Edits to a minibinder against the bleomycin resistance protein

The target is the bleomycin resistance protein, with this sequence: MIHAAEDPALVPELLVTDTAKSIEFWCGLCGFRINYQRAHEGFAYISRGTAHVMLDQRGVGRDWITAPLERPFGRGINLQVTVPNLEPIIVSLREAGYPLFMAPETKWYRVSDVEEAGVQQFLVADPDGYLVRFQAPIDRRPFTGDVHAT

The starting minibinder is: GKLRLYDNNEEELLERYKKLSEEDKKEVDKRIERMKRFKKEAAEFLEKRFPDSKISLFLGLSDNFEISFFVIIDGKILPEVQEEVKEIKEKS

Predicted structure:
């Protein structure tokens, strides 16, 4: 008997205005795959690596809405999605004429007393404004700075 | 029409496949062959059905290696088209 991979403990469900547009963004431009779907209900469960997301057409199902929904949706949240390489997503977005929210940047942050980890990341808003932060690791380097300087 | 096929199967599924029993691998191999037939037949059907439309056909395998799909025609979900393609999947 074939067992499914264990679902992550946290799976955001995004209410969306148009599931077709959401699928074109998340799957068509950002490389997510469809795990399963109920297209007649405007629902899709998608994933990329260990990042799992549910897309659900507003106005069809449950009323779990904390306040009236107005764009941009998801205010105050960004969804970090770690990928091995940003370039394929950036190329897809550029070829589609899809704007970024924040251009790619390199950040170095301390992970221990002796080491920093480097990442590249960019931000893009999905069609409803849900902010996605795609992040890819680049390298690690020694941290030799004075952690107690004041 | 213009058909774009999105087949976003990924290395994670391959790693899970390698850990399966030989009996389960034989079953997944059958599903992969069905997927190949389904992909070809669905694409041909959609191009014939919608010769002047922009077609997006999304394909994938679920975590238990079942075929899933999503069809978008000129930016719209057409429930009758999803059902027609589902029938193709079930025959493959």

All structures here are models, and the effects on binding are predictions that no experiment has checked.

The first variant makes the binder edits D24→E + N64→D + F70→Y + Q82→Y. D24 hydrogen-bonds to the backbone of target M1 and rests on I2, N64 touches target A4, F70 lies against target I23, I34, Q37 and A39, and Q82 meets target A39. Computed binding goes down. E24 loses the hydrogen bond and D64 only grazes the target, while both tyrosines make contact with target Q37. They may crowd that area, but no edit is tested alone. The starting sequence remains the working design.

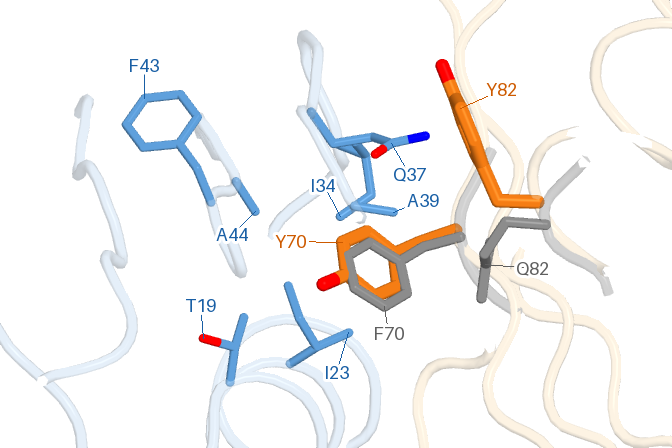
Binder F70→Y and Q82→Y near target I23, I34, Q37 and A39, with old side chains in gray, new ones in orange and target residues in blue. These views use one predicted model apiece and draw its polar contacts as dashes; the text goes by what most predictions agree on, which may be fewer bonds.

Next comes E12→K + L13→N + D24→N + I77→S. In the binder's first helix, E12 touches target G49 and L13 leans on target R33. D24 holds the target's N-terminus, and the loop residue I77 covers target T19, A20 and A39. Computed binding falls sharply, and the variant has no reliable placement on the target. Making two hydrophobic contact residues polar could contribute, as could a positive charge near target R33.

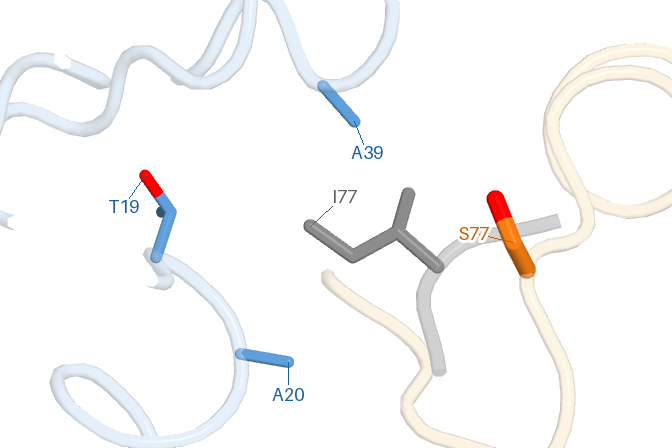
Binder I77→S beside target T19, A20 and A39, overlaid on the working design's pose.

R16→K + R31→Y + S56→D + I77→L again alters I77, along with R16, which hydrogen-bonds to the backbone of target H3 and touches A5. R31 and S56 only brush target I2 and E24, respectively. Computed binding is about level, and the edits are not kept. L77 retains only target A39, Y31 finds no steady partner, and K16 and D56 sit near like charges, target R33 and E24. New hydrogen bonds from binder L61 and S68 to the backbone of target I34 and N35 may offset those costs.

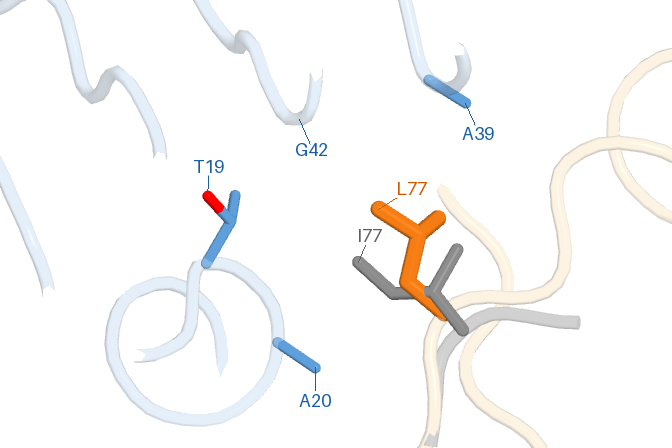
Binder I77→L with target T19, A20, A39 and G42.

S62→N changes a serine in the binder's second strand that hardly reaches target R33 and N35. Computed binding goes up, and this becomes the working design. N62 lies against target N35 and hydrogen-bonds to its backbone, so the longer amide probably spans a gap that serine cannot. Other contacts shift too: binder D63 settles against target N35, E12 forms a salt bridge with target R33, and E10 and L61 lose some interactions.

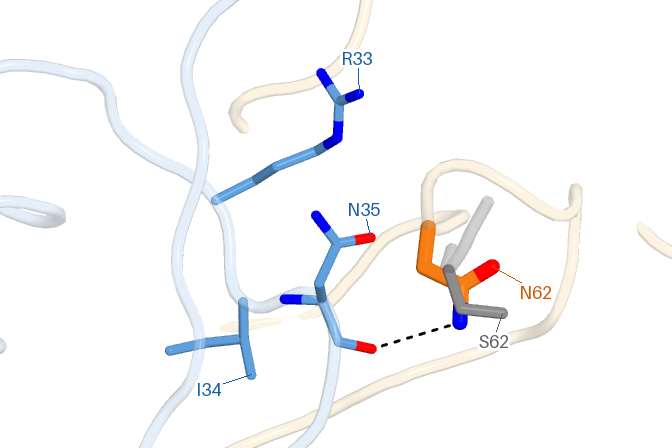
Binder S62→N alongside target R33, I34 and N35.

The following variant is E12→A + D24→E + S56→T + F58→M. It edits the salt-bridging E12, D24 at target M1 and I2, S56 at the fringe of target E24, and F58, whose ring covers target I23, E24, C27 and G28. The result is a drop in computed binding. The salt bridge is gone, binder E24 again misses the backbone of target M1, and T56 remains marginal. M58 reaches only target I23 and C27, suggesting that a flexible chain covers this helix less well than a ring, though the other losses could equally be responsible.

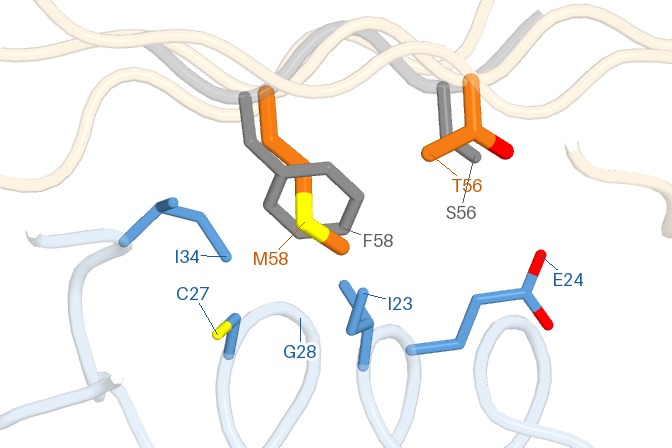
Binder F58→M and S56→T facing target I23, E24, C27 and G28.

In N64→Y + F70→A + G75→H + Q82→E, the outgoing N64 touches target A4, F70 spans target I23, I34, Q37 and A39, and Q82 rests on target A39. G75, in a loop, skims target D18, A20 and E24. Computed binding goes up, and all four edits enter the working design. H75 lies against target E24 and hydrogen-bonds to it, while E82 adds a hydrogen bond to target Q37. Y64 stays on target A4, and A70 touches only target I34. The new polar contacts may outweigh the lost ring, or removing the ring may itself help the surfaces fit.

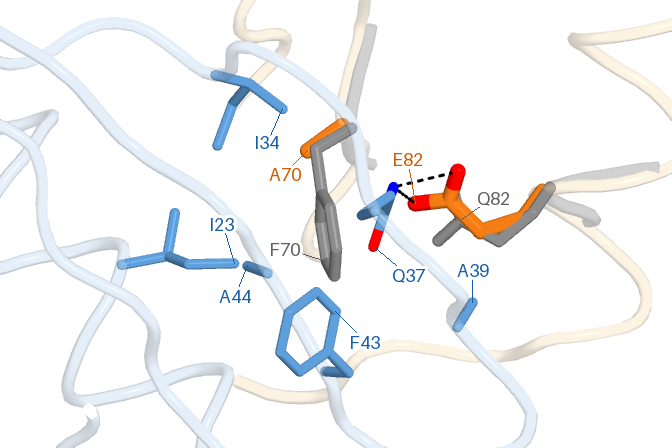
Binder F70→A and Q82→E near target I23, I34, Q37 and A39.

Y6→Q replaces a tyrosine in the binder's first strand that lies on target G28. Computed binding goes down. Q6 makes only faint contact with target C27 and G28. Glycine leaves the backbone exposed, and a flat ring probably covers that surface better than a thin polar chain does.

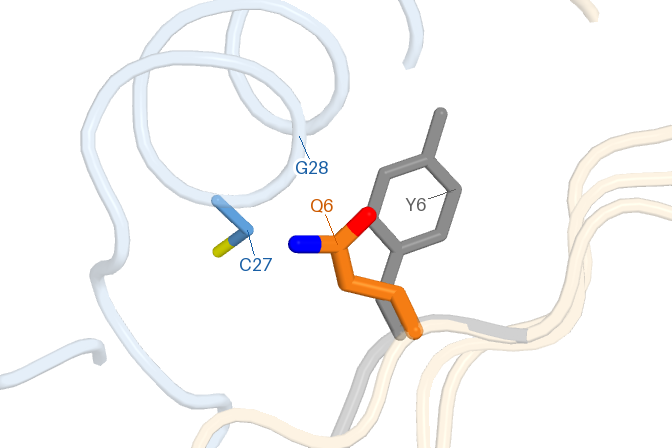
Binder Y6→Q over target C27 and G28.

N62→M + I72→L + H75→K + E83→I alters the hydrogen bonds from N62 to target N35 and from H75 to target E24. I72 sits on target A20, I23 and E24, and E83 is just within reach of target H40. Computed binding goes far down, with no dependable model of the complex. Methionine cannot reproduce the amide's hydrogen bond, which is one plausible cause, but the other edits may share the blame.

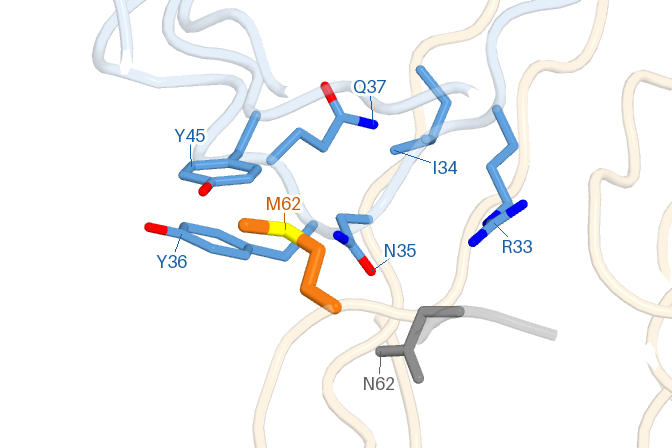
Binder N62→M near target R33, I34 and N35, superposed on the working design's pose.

H75→Y swaps the histidine paired with target E24 for a larger ring. This lowers computed binding. Y75 loses target E24 and only brushes D18 and A20. An aromatic ring alone is evidently not enough in the model; histidine probably places its hydrogen-bond donor at a better distance from the carboxylate.

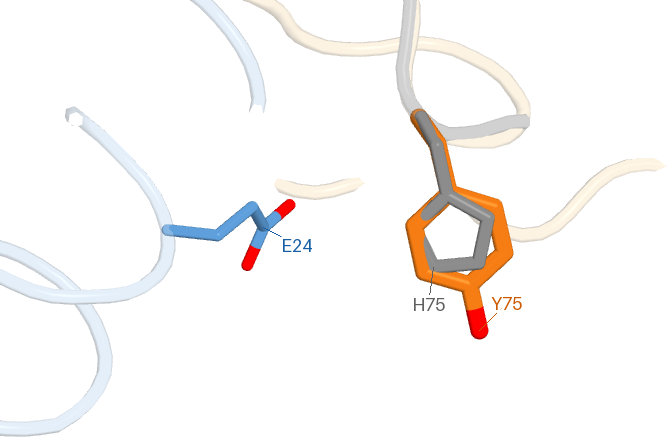
Binder H75→Y next to target E24.

D63→T edits a loop residue that forms a salt bridge with target R33 and engages target N35 through both backbone and side chain. Computed binding hardly moves, and D63 stays. T63 keeps just a hydrogen bond to target N35. The salt bridge therefore seems dispensable, perhaps because solvent competes well for these charges.

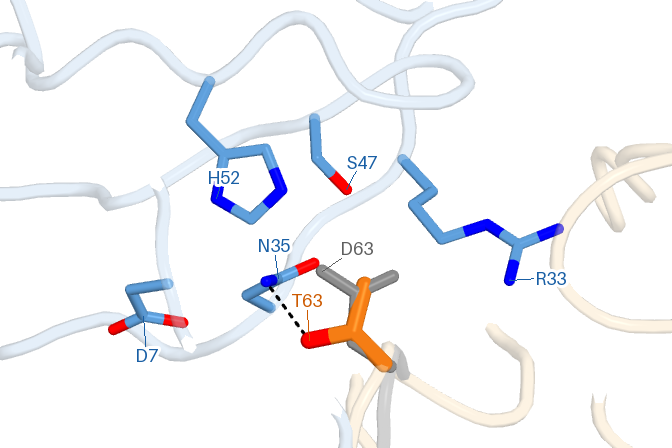
Binder D63→T among target D7, R33, N35 and S47.

R16→N changes an arginine that touches target A5 and lies near the like charge of target R33. Computed binding is essentially unchanged, so the working design keeps R16. N16 touches target A4, and binder Y64 shifts from target A4 to M1. Removing the repulsion brings no clear gain, which suggests that this position contributes little overall.

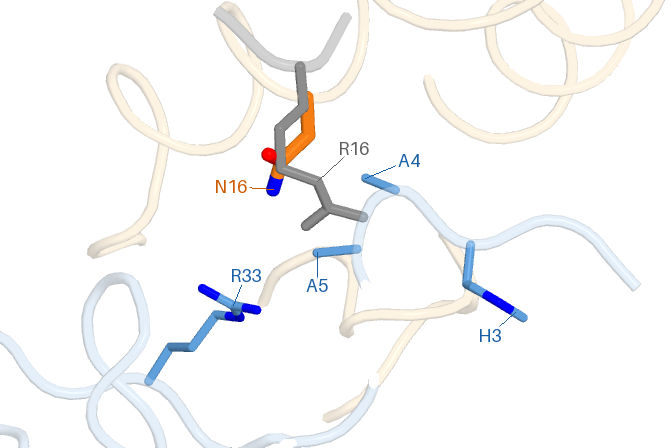
Binder R16→N with target H3, A4, A5 and R33.

Another variant combines N8→F + E12→K + K76→Y + P79→A. N8 hydrogen-bonds to the backbone of target C27 and F32 and touches G31, while P79 rests on target H40. E12 now only grazes target R33 and G49, as K76 does target A20. Computed binding drops steeply, and the model cannot place the binder with confidence. Phenylalanine cannot supply the side-chain hydrogen bonds of N8, and K12 again puts a positive charge near target R33, but their effects cannot be separated.

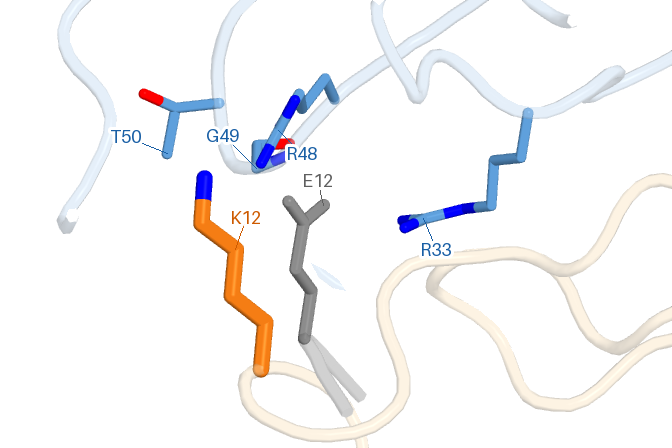
Binder E12→K near target R33, R48 and G49, placed on the working design's pose.

A70→Y puts a ring back in the binder's third strand, where alanine touches only target I34. Computed binding goes down. Y70 reaches target I23, I34, Q37 and A39, much as the original phenylalanine did, and binder D63 gains a hydrogen bond to target S47. These added contacts do not explain the loss. Crowding or a poorly satisfied hydroxyl is possible, and either would fit the first variant, which also carried Y70.

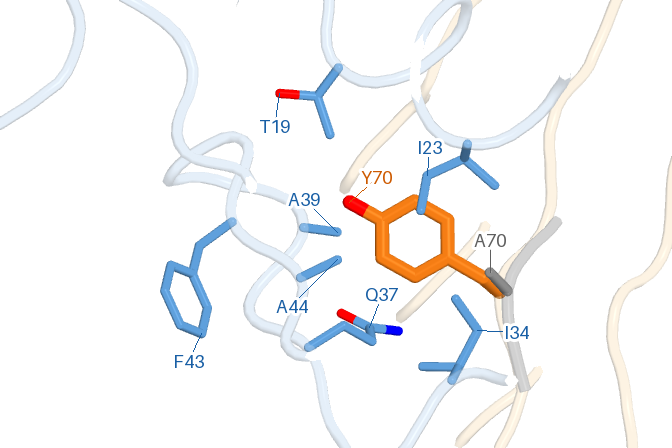
Binder A70→Y facing target I23, I34, Q37 and A39.

N8→A + E12→D + E27→A + I72→S shortens N8, with its hydrogen bonds to the target backbone, and E12, on the edge of target R33 and G49. It also trims E27 on target I2 and I72 on target A20, I23 and E24. There is a large fall in computed binding. D12 forms a salt bridge with target R33, and S72 hydrogen-bonds to target E24. However, A8 only touches target R33, A27 nearly leaves target I2, and binder A70 and I77 lose target I34 and T19. The new polar pairs probably cannot replace the hydrogen bonds of N8 and the hydrophobic cover of I72.

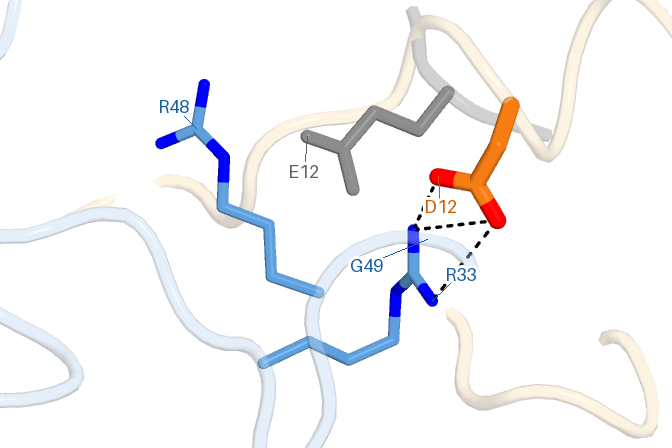
Binder E12→D beside target R33, R48 and G49.

E12→D + N62→A + S68→Q + E82→K pairs the same edit at the marginal E12 with changes to hydrogen-bonding residues. N62 and S68 bond to the backbone of target N35 and I34, respectively, and E82 bonds to target Q37. Computed binding goes down heavily, leaving no trustworthy pose to inspect. Disturbing several bonds along one stretch of the target may undo the alignment of the two proteins.

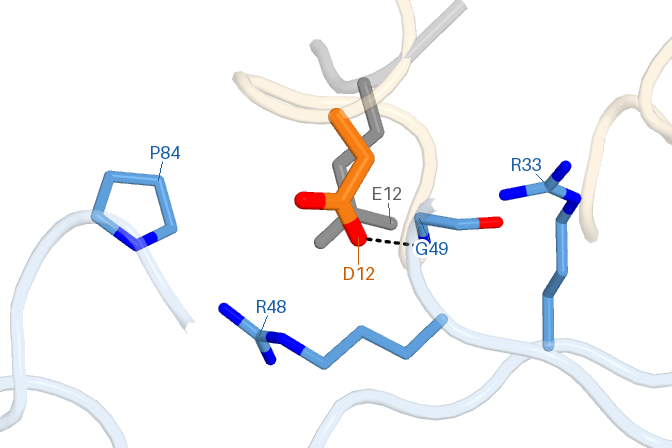
Binder E12→D near target R33, R48 and G49, shown on the working design's pose.

The best design overall carries S62→N + N64→Y + F70→A + G75→H + Q82→E, and its computed binding is far above that of the start, with a confidently modeled interface. Its sequence is: GKLRLYDNNEEELLERYKKLSEEDKKEVDKRIERMKRFKKEAAEFLEKRFPDSKISLFLGLNDYFEISFAVIIDHKILPEVEEEVKEIKEKS

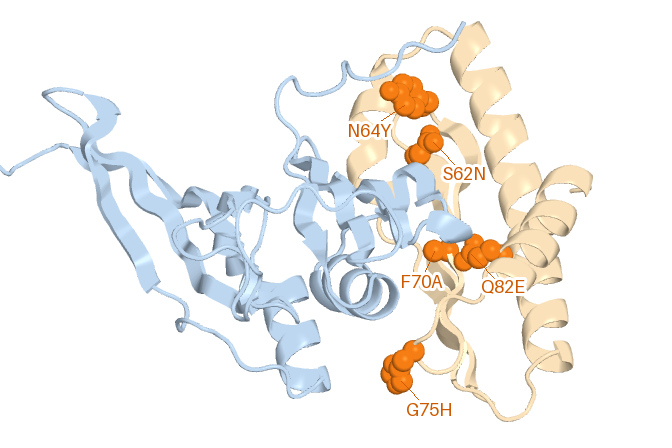
The final complex, with the target in pale blue, the binder in pale orange and side chains that differ from the start as orange spheres.

The predictions favor a binder that hydrogen-bonds along the target from R33 to Q37 and covers the helix from T19 to G28. Single edits give the clearest guidance: asparagine at binder position 62 for the backbone of target N35, histidine at 75 for target E24, a flat ring at 6 over target G28, and alanine rather than tyrosine at 70.

With less certainty, since they changed only in groups, the models favor keeping binder N8 and S68 as partners for the target backbone, E82 for target Q37, and hydrophobic F58, I72 and I77 against the helix. Every variant that edits binder E12 or D24 lowers computed binding, though none isolates either position. Binder positions 16 and 63 tolerate the small polar residues tried. The changes the predictions argue against are stripping the hydrogen bonds to the target backbone, making the hydrophobic contacts polar, and adding bulk merely to touch more of the target.